Nanobody variants against a MarR family transcriptional regulator

The surface that this nanobody covered in the models was mostly helical, with a short loop at one side, and mixed hydrophobic side chains with acidic and polar ones. It belongs to a DNA-binding MarR family transcriptional regulator from Bacillota, and the sequence used may be a single domain of that protein.

Target sequence: MNSSQAILLSHIYQSIEEHIEINRKYLEKTMALSGPSVTNLLNGLEKSGFITRSSNPDDGRNLRIDLTAKAKQFLSERSDAFSKSEELITQGMSDAEKAMFASLLTRAFENVEKQPPK

Starting nanobody (VHH): QVQLQESGGGLVQPGGSLRLSCSASGSLFSAFTYGWYRQALGKQRELVANILPNGVTQYIDSVKGRFTISRDNAKNMVYLQMNSLKPEDTAVYFCNAALLYQGIILEKYRYWGQGTQVTVSS

A model of the two together, with the target as the first chain:
């Protein structure tokens, strides 16, 4: 599981939890990825057993994706690990300071993970 | 702390329009995902629309083409323009702020307004 796959899986999870049809254009825009790049990530997630897809979709604009139990556990563990680390690091910070810290960490991780392979 | 205050609810006839406003106080307004949720009597609260920090929006199918979410980072305001209202849109509408980290909503940084009533009736 690479970082881009984990981020894509998280967006799929959020869409399912909010009862929003998974839209290919939404995934492309929110992750700043091309259509082929999104397709490659979805293929990898399916091959690794994190998602299942409809075998006969009628509308290519919306994706028919289900999360496996493996995916749900992975996402839960990722969220729990972040929460534990944040609590330890932010002891003594105000709620506003904690929100700023989480936002800055998100930006820092995005900068590192967006580096293309050389 | 983020504090959210909704306004713009009311009674409107079917086919009518309303514009809901959400005033957000606190730092880091531009870093949050904002959303509108609604809860009809006897129903669970449901998402209506989201707008991410980068401006990407999501809508549930029942409101696509009729509702538009927007944000004004300079004024710390979030809006929901609701057109072609139907009786089925009757609900309490809540503004929501959530901090999104790599696709994960950080629940401890999720904040709710008190809600504003929208009633669509002839």
């Amino acid at each position: 599981m690479n970082s881009s796959q984990a981020i894509l899986l998280s967006h799929i999870y959020q869409s399912i939890e909010e009862h929003i049809e998974i839209n290919r254009k939404y995934l492309e825009k929110t992750m700043a990825l091309s259509g082929p790049s999104v397709t490659n990530l979805l293929n990898g997630l399916e091959k690794s057993g994190f998602i299942t897809r409809s075998s006969n979709p009628d509308d290519g604009r919306n994706l028919r994706i289900d999360l496996t139990a493996k995916a749900k556990q992975f996402l839960s563990e990722r969220s729990d690990a972040f929460s534990k680390s944040e609590e330890l690091i932010t002891q003594g910070m105000s709620d506003a300071e904690k929100a700023m810290f989480a936002s800055l960490l998100t930006r820092a991780f995005e900068n590192v993970e967006k580096q293309p392979p050389k | 702390q983020v504090q959210l205050q909704e306004s713009g609810g009311g009674l409107v006839q079917p086919g009518g329009s309303l514009r809901l406003s959400c005033s957000a106080s606190g730092s880091l307004f531009s870093a949050f995902t904002y959303g509108w949720y609604r809860q009809a009597l006897g129903k669970q609260r449901e998402l209506v629309a989201n707008i991410l920090p980068n401006g990407v929006t999501q809508y549930i199918d029942s409101v696509k083409g009729r509702f538009t979410i927007s944000r004004d980072n300079a004024k710390n305001m979030v809006y929901l323009q609701m057109n072609s209202l139907k009786p089925e849109d009757t609900a309490v509408y809540f503004c929501n702020a959530a901090l999104l980290y790599q696709g994960i909503i950080l629940e401890k940084y999720r904040y709710w307004g008190q809600g504003t009533q929208v009633t669509v009736s002839s």

All structures were computed, and every verdict rests on predicted interface quality rather than measured affinity. Residues are numbered sequentially along each chain, without an antibody numbering scheme. Each variant was made from the current lead, initially the starting nanobody, and compared with it.

1. Gln58→Arg changed a CDR2 residue that lay against the target's Ile20 and Tyr26. The variant was a much better predicted binder and became the current lead. Arginine kept those contacts and added hydrogen bonds to the target's Ser15 and the backbone of Glu21. Its long stem probably preserved the packing while bringing a positive, hydrogen-bonding tip to an acidic region.

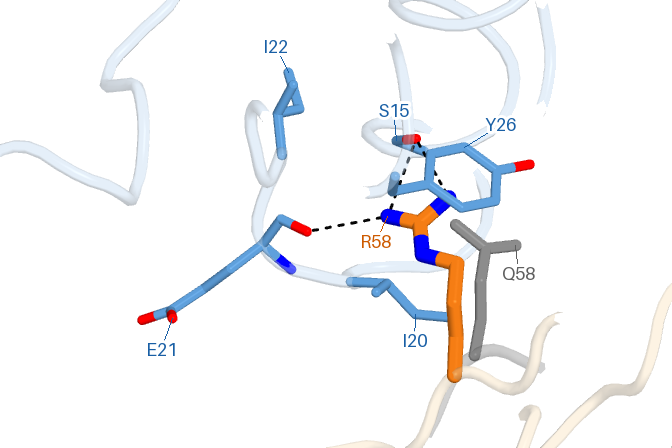
Gln58→Arg near target Ser15, Ile20, Glu21 and Tyr26, with the old side chain gray, the new one orange and target residues blue. The close-ups each come from a single predicted structure, whose polar contacts are dashed; the description keeps to bonds found in a majority of the models.

2. Tyr101→Glu replaced a CDR3 ring that rested on the target's Phe82, Leu105 and Phe109. The predicted effect was strongly negative, and the change was dropped. The nanobody could no longer be placed reliably, plausibly because burying a carboxylate among hydrophobic side chains is costly.

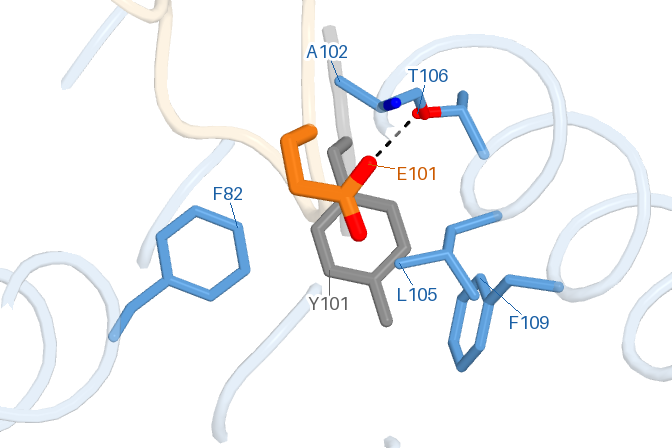
Tyr101→Glu with target Phe82, Leu105 and Phe109.

3. Ser30→Asp/Tyr101→Leu/Ile104→Arg combined a CDR1 change with two in CDR3. Ser30 had hydrogen-bonded to target Arg107, Tyr101 covered the hydrophobic patch, and Ile104 touched target Arg78. This was a better predicted binder, and all three changes were carried forward. Asp30 had no consistent partner, Leu101 retained target Phe82 and Phe109, and Arg104 met target Ser79 and Phe82. Elsewhere, binder Arg110 gained a salt bridge to target Glu18, while binder Gln102 lost a backbone hydrogen bond to target Arg78. No single change could be credited, though the patch evidently tolerated an aliphatic side chain.

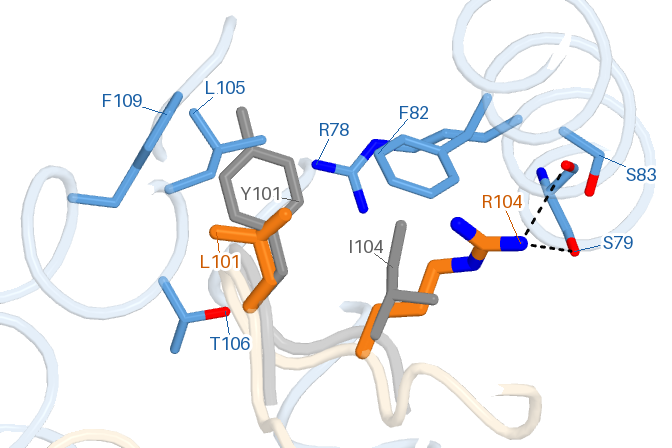
Tyr101→Leu/Ile104→Arg with target Arg78, Ser79, Phe82 and Phe109.

4. Gln102→Tyr altered a CDR3 residue touching the target's Ile7 and Phe109. A much poorer predicted binder resulted, and glutamine stayed. Tyrosine kept those neighbors and reached target Glu113, but binder Leu99 lost contact with target Thr106. The bulkier ring may have unsettled the loop, although the contacts hardly explained so large a decline.

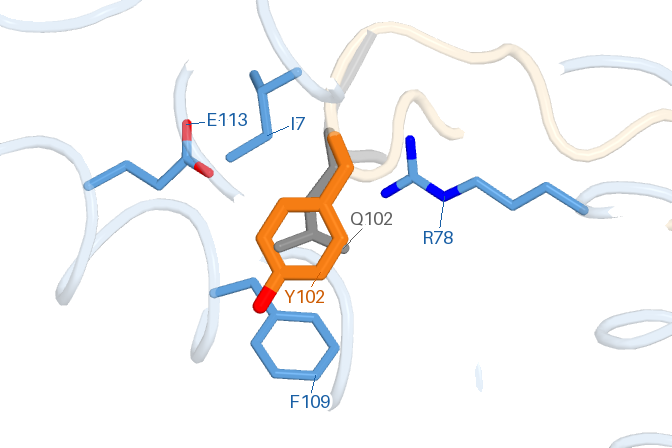
Gln102→Tyr with target Ile7, Phe109 and Glu113.

5. Leu28→Gln/Arg58→Glu/Gly103→Lys involved all three CDRs. Leu28 had touched target Ser103 and Leu104, Arg58 held the region around target Ile20, and Gly103 only grazed target Ile7, Ser10, His11 and Gln14. Together they had a large negative predicted effect and were discarded. The nanobody shifted: Gln28 hydrogen-bonded to target Ser103, Glu58 touched only target Thr30, and Lys103 reached target Ile7, His11, Thr30 and Met31. Binder Leu52 and Val56 left target Tyr26, and binder Leu99 left target Thr106. Charge reversal at 58 was a likely contributor, but was not isolated.

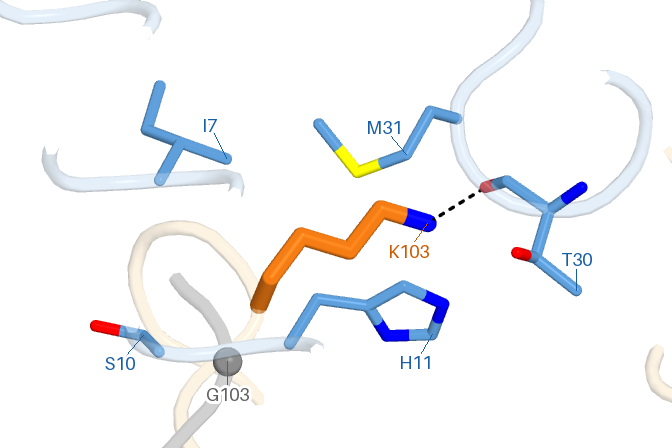
Gly103→Lys with target Ile7, His11, Thr30 and Met31.

6. Tyr109→Asn shortened a CDR3 residue that hydrogen-bonded to the target's Glu86 and lay along Lys98, Ala99 and Ala102. The variant was a far poorer predicted binder, so tyrosine was retained. No dependable binding position emerged. Asparagine can hydrogen-bond, but presumably lacked both the reach and the broad face that let tyrosine bridge these helices.

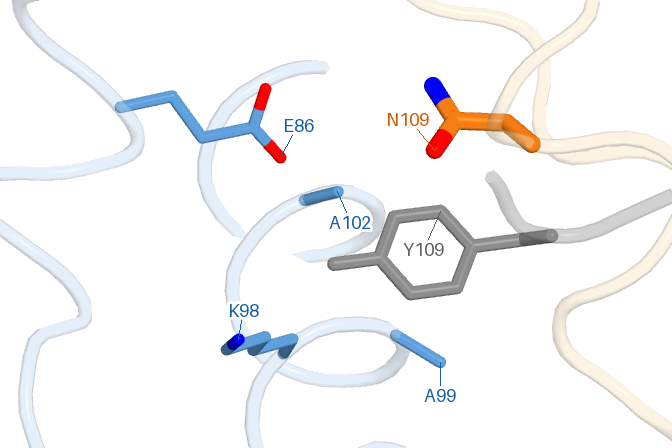
Tyr109→Asn with target Glu86, Lys98, Ala99 and Ala102.

7. Arg58→Asp exchanged the side chain that bonded to target Ser15 and the Glu21 backbone and touched Ile20 and Tyr26. The predicted effect was sharply negative, and arginine remained. The modelled placement became uncertain. Aspartate is short, cannot donate those hydrogen bonds when ionized, and was probably repelled by the target's Glu18 and Glu21.

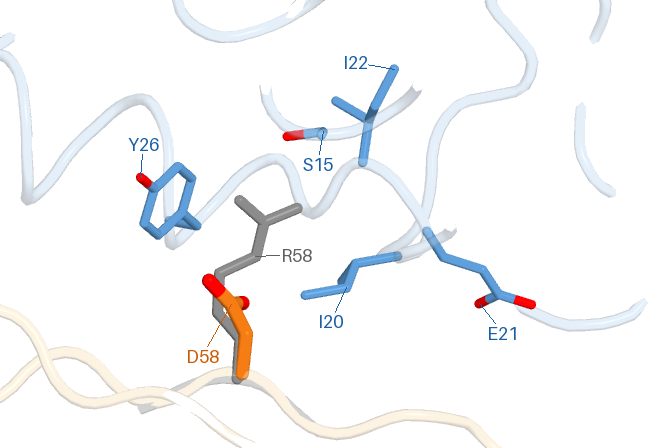
Arg58→Asp, superimposed on the earlier design's pose, with target Ser15, Ile20, Glu21 and Tyr26.

8. Leu52→Tyr changed a CDR2 residue resting against the target's Tyr26. The predicted effect was positive, and this variant became the current lead. Tyr52 kept the same partner, perhaps fitting it better ring to ring. Binder Asn50 gained a hydrogen bond to target Glu18 as binder Tyr37 lost contact with it, and the backbone of binder Ile105 bonded to target Gln14. A small reseating of the interface may therefore have contributed.

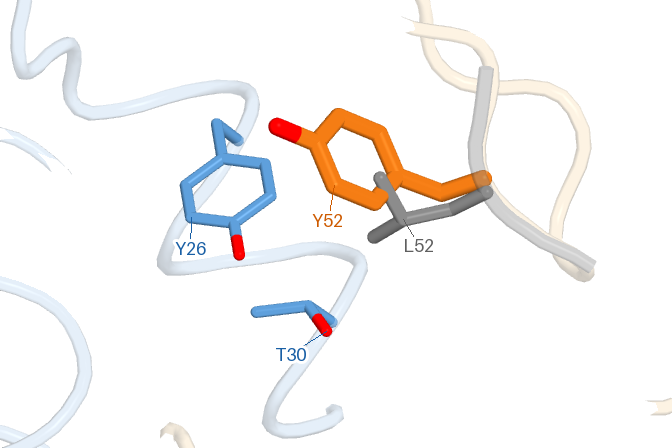
Leu52→Tyr with target Tyr26 and Thr30.

9. Asp30→Asn neutralized a CDR1 residue in marginal contact with the target's Arg107 and Glu110. It gave a poorer predicted binder and was not kept. Asn30 had no lasting partner. Binder Ala31 met target Arg107, but binder Pro53 and Leu99 lost target Glu110 and Thr106, respectively. A weak attraction between aspartate and Arg107 may have been lost, though the contacts did not establish this.

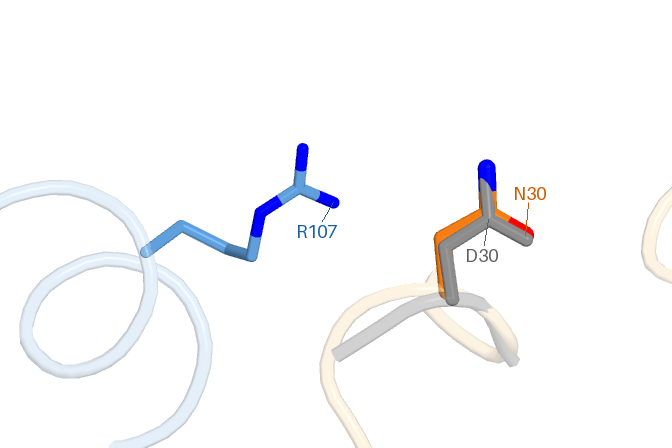
Asp30→Asn with target Arg107.

10. Asp30→Asn/Phe32→Tyr/Tyr59→Asp repeated that change alongside two more, at a CDR1 residue skimming target Ser103 and a CDR2 residue skimming target Ile20. The predicted effect was neutral, and the current lead stood. Tyr32 settled against target Ser103, Asp59 stayed peripheral, Asn30 again found no partner, and binder Leu28 lost target Leu104. The additions may have offset the cost of Asn30, but their separate effects were unknown.

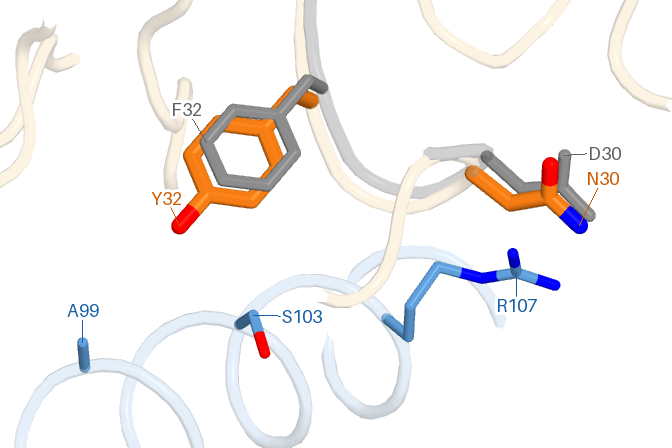
Phe32→Tyr/Asp30→Asn with target Ala99, Ser103 and Arg107.

11. Ser27→Leu enlarged a CDR1 residue that lightly brushed the target's Met100 and Ser103. Predicted binding was essentially unchanged, and serine stayed. Leucine made no persistent contact, suggesting that this position was poorly placed to exploit the nearby methionine.

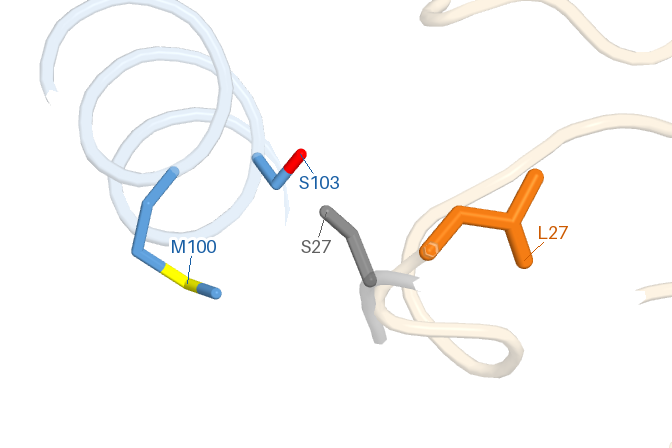
Ser27→Leu with target Met100 and Ser103.

12. Ser27→Gly removed the same side chain, with its faint contact to target Met100 and Ser103. The variant was neither a better nor a poorer predicted binder and was set aside. Glycine also had no regular partner. With larger and smaller residues both tolerated, this side chain appeared to contribute little.

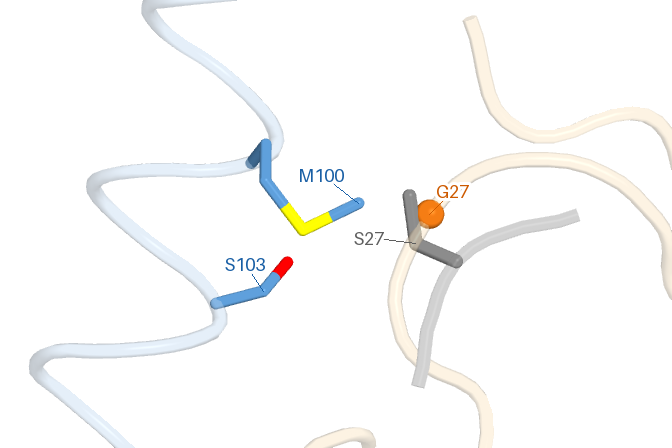
Ser27→Gly with target Met100 and Ser103.

13. Pro53→Gln replaced a CDR2 residue touching the target's Glu110. There was no appreciable predicted effect, so proline was kept. Glutamine touched the same residue without adding a hydrogen bond, which suggested that the contact did not depend on proline's rigid ring.

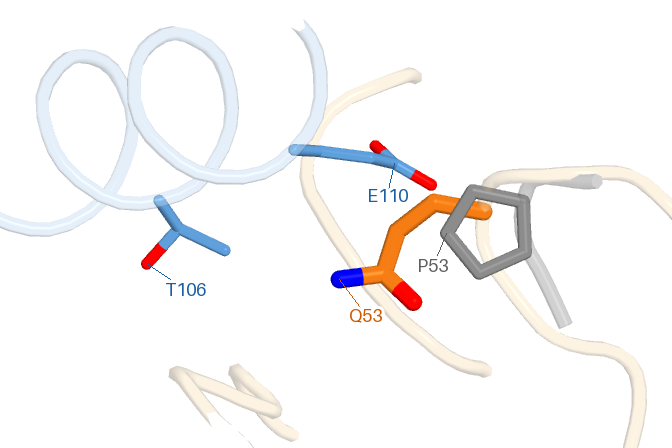
Pro53→Gln with target Thr106 and Glu110.

14. Leu99→Arg changed a CDR3 residue seated against the target's Ala102, Ser103 and Thr106. This was a much poorer predicted binder, and leucine stayed. The models gave no trustworthy arrangement of the complex. That helix face of small, uncharged residues probably offered neither room nor a countercharge for arginine.

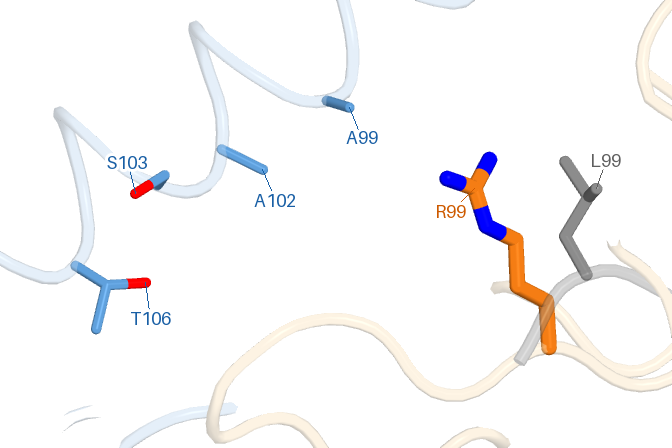
Leu99→Arg with target Ala102, Ser103 and Thr106.

15. Leu101→Ile moved the branch point of the CDR3 side chain touching target Phe82 and Phe109. The predicted effect was negative, and the change was rejected. Isoleucine kept Phe109 but lost Phe82, and a new hydrogen bond from binder Asn54 to target Thr30 did not compensate. Shape seemed to matter as well as hydrophobicity, since tyrosine and leucine, neither branched next to the backbone, had both spanned the two rings.

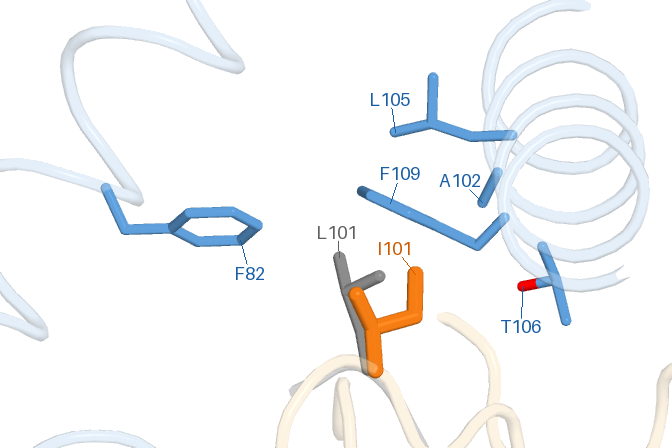
Leu101→Ile with target Phe82 and Phe109.

16. Tyr59→Trp enlarged a CDR2 ring at the fringe of the target's Ile20. Predicted binding stayed about level, and tyrosine was retained. Tryptophan remained just as peripheral, while binder Phe32 gained contact with target Ser103. The extra aromatic surface apparently found nothing to cover.

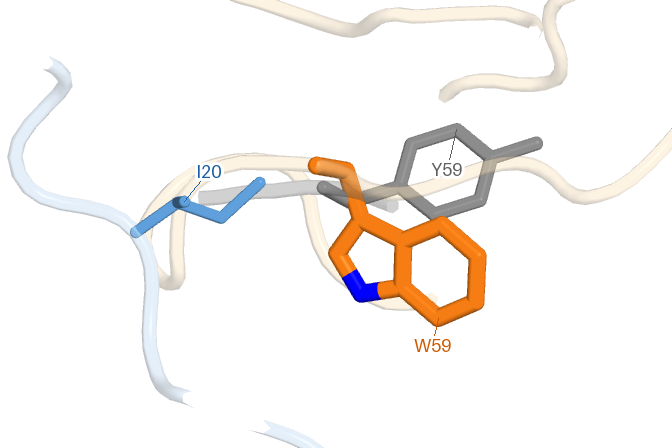
Tyr59→Trp with target Ile20.

17. Asp30→Gly/Arg58→Gln/Gly103→Val altered all three CDRs. Asp30 had been loosely near target Arg107 and Glu110, Arg58 bonded to target Ser15 and the Glu21 backbone, and Gly103 skirted the helix bearing target Ile7. The combined predicted effect was strongly negative, and none was adopted. No reliable pose was found. Undoing the favorable arginine substitution probably contributed, but the starting design had docked with Gln58, so the other changes may have added to the loss.

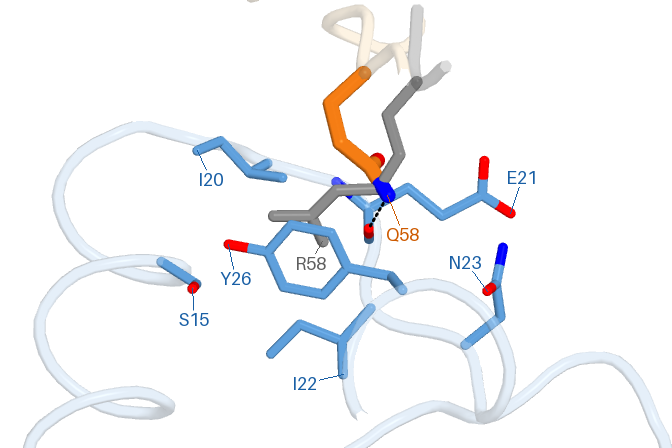
Arg58→Gln with target Ser15, Ile20, Glu21 and Tyr26.

The best design overall was variant 8, carrying Ser30→Asp/Leu52→Tyr/Gln58→Arg/Tyr101→Leu/Ile104→Arg. It was a far better predicted binder than the starting nanobody, with a confidently modelled interface.

Final sequence: QVQLQESGGGLVQPGGSLRLSCSASGSLFDAFTYGWYRQALGKQRELVANIYPNGVTRYIDSVKGRFTISRDNAKNMVYLQMNSLKPEDTAVYFCNAALLLQGRILEKYRYWGQGTQVTVSS

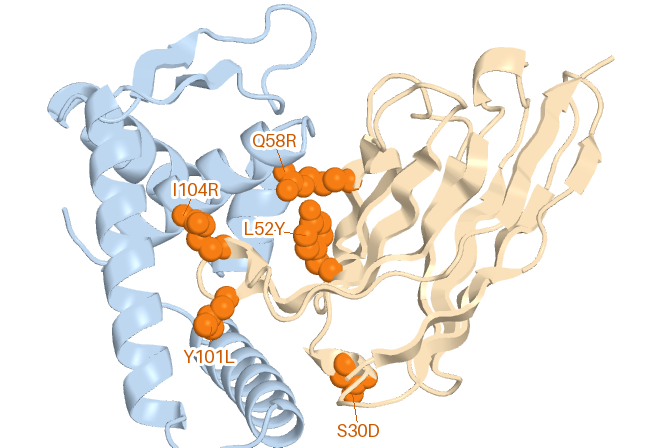
The whole final complex, with the target pale blue, the binder pale orange and side chains that differ from the start as orange spheres.

Around the target's Ser15, Ile20, Glu21 and Tyr26, the predictions favored a long, positive hydrogen-bond donor at binder position 58 and tyrosine at 52. The final model also paired binder Lys64 with target Glu21, binder Arg110 with target Glu18, and binder Lys108 with target Glu86, although these salt bridges were never tested directly.

Along the helices, the predictions favored leucine at binder position 101 spanning target Phe82 and Phe109, leucine at 99 against target Ala102 and Thr106, and tyrosine at 109 reaching target Glu86. Glutamine was preferred to tyrosine at binder position 102, and aspartate to asparagine at 30. Binder positions 27, 53 and 59 tolerated the substitutions tried but offered no predicted gain.

The predictions argued against an acid at binder position 58, against charge at the hydrophobic positions 99 and 101, against isoleucine at 101, and against trading the long ring at 109 for a short polar side chain. What they favored was well-fitted hydrophobic side chains on the target's helices, flanked by positive charges and hydrogen-bond donors facing its glutamates.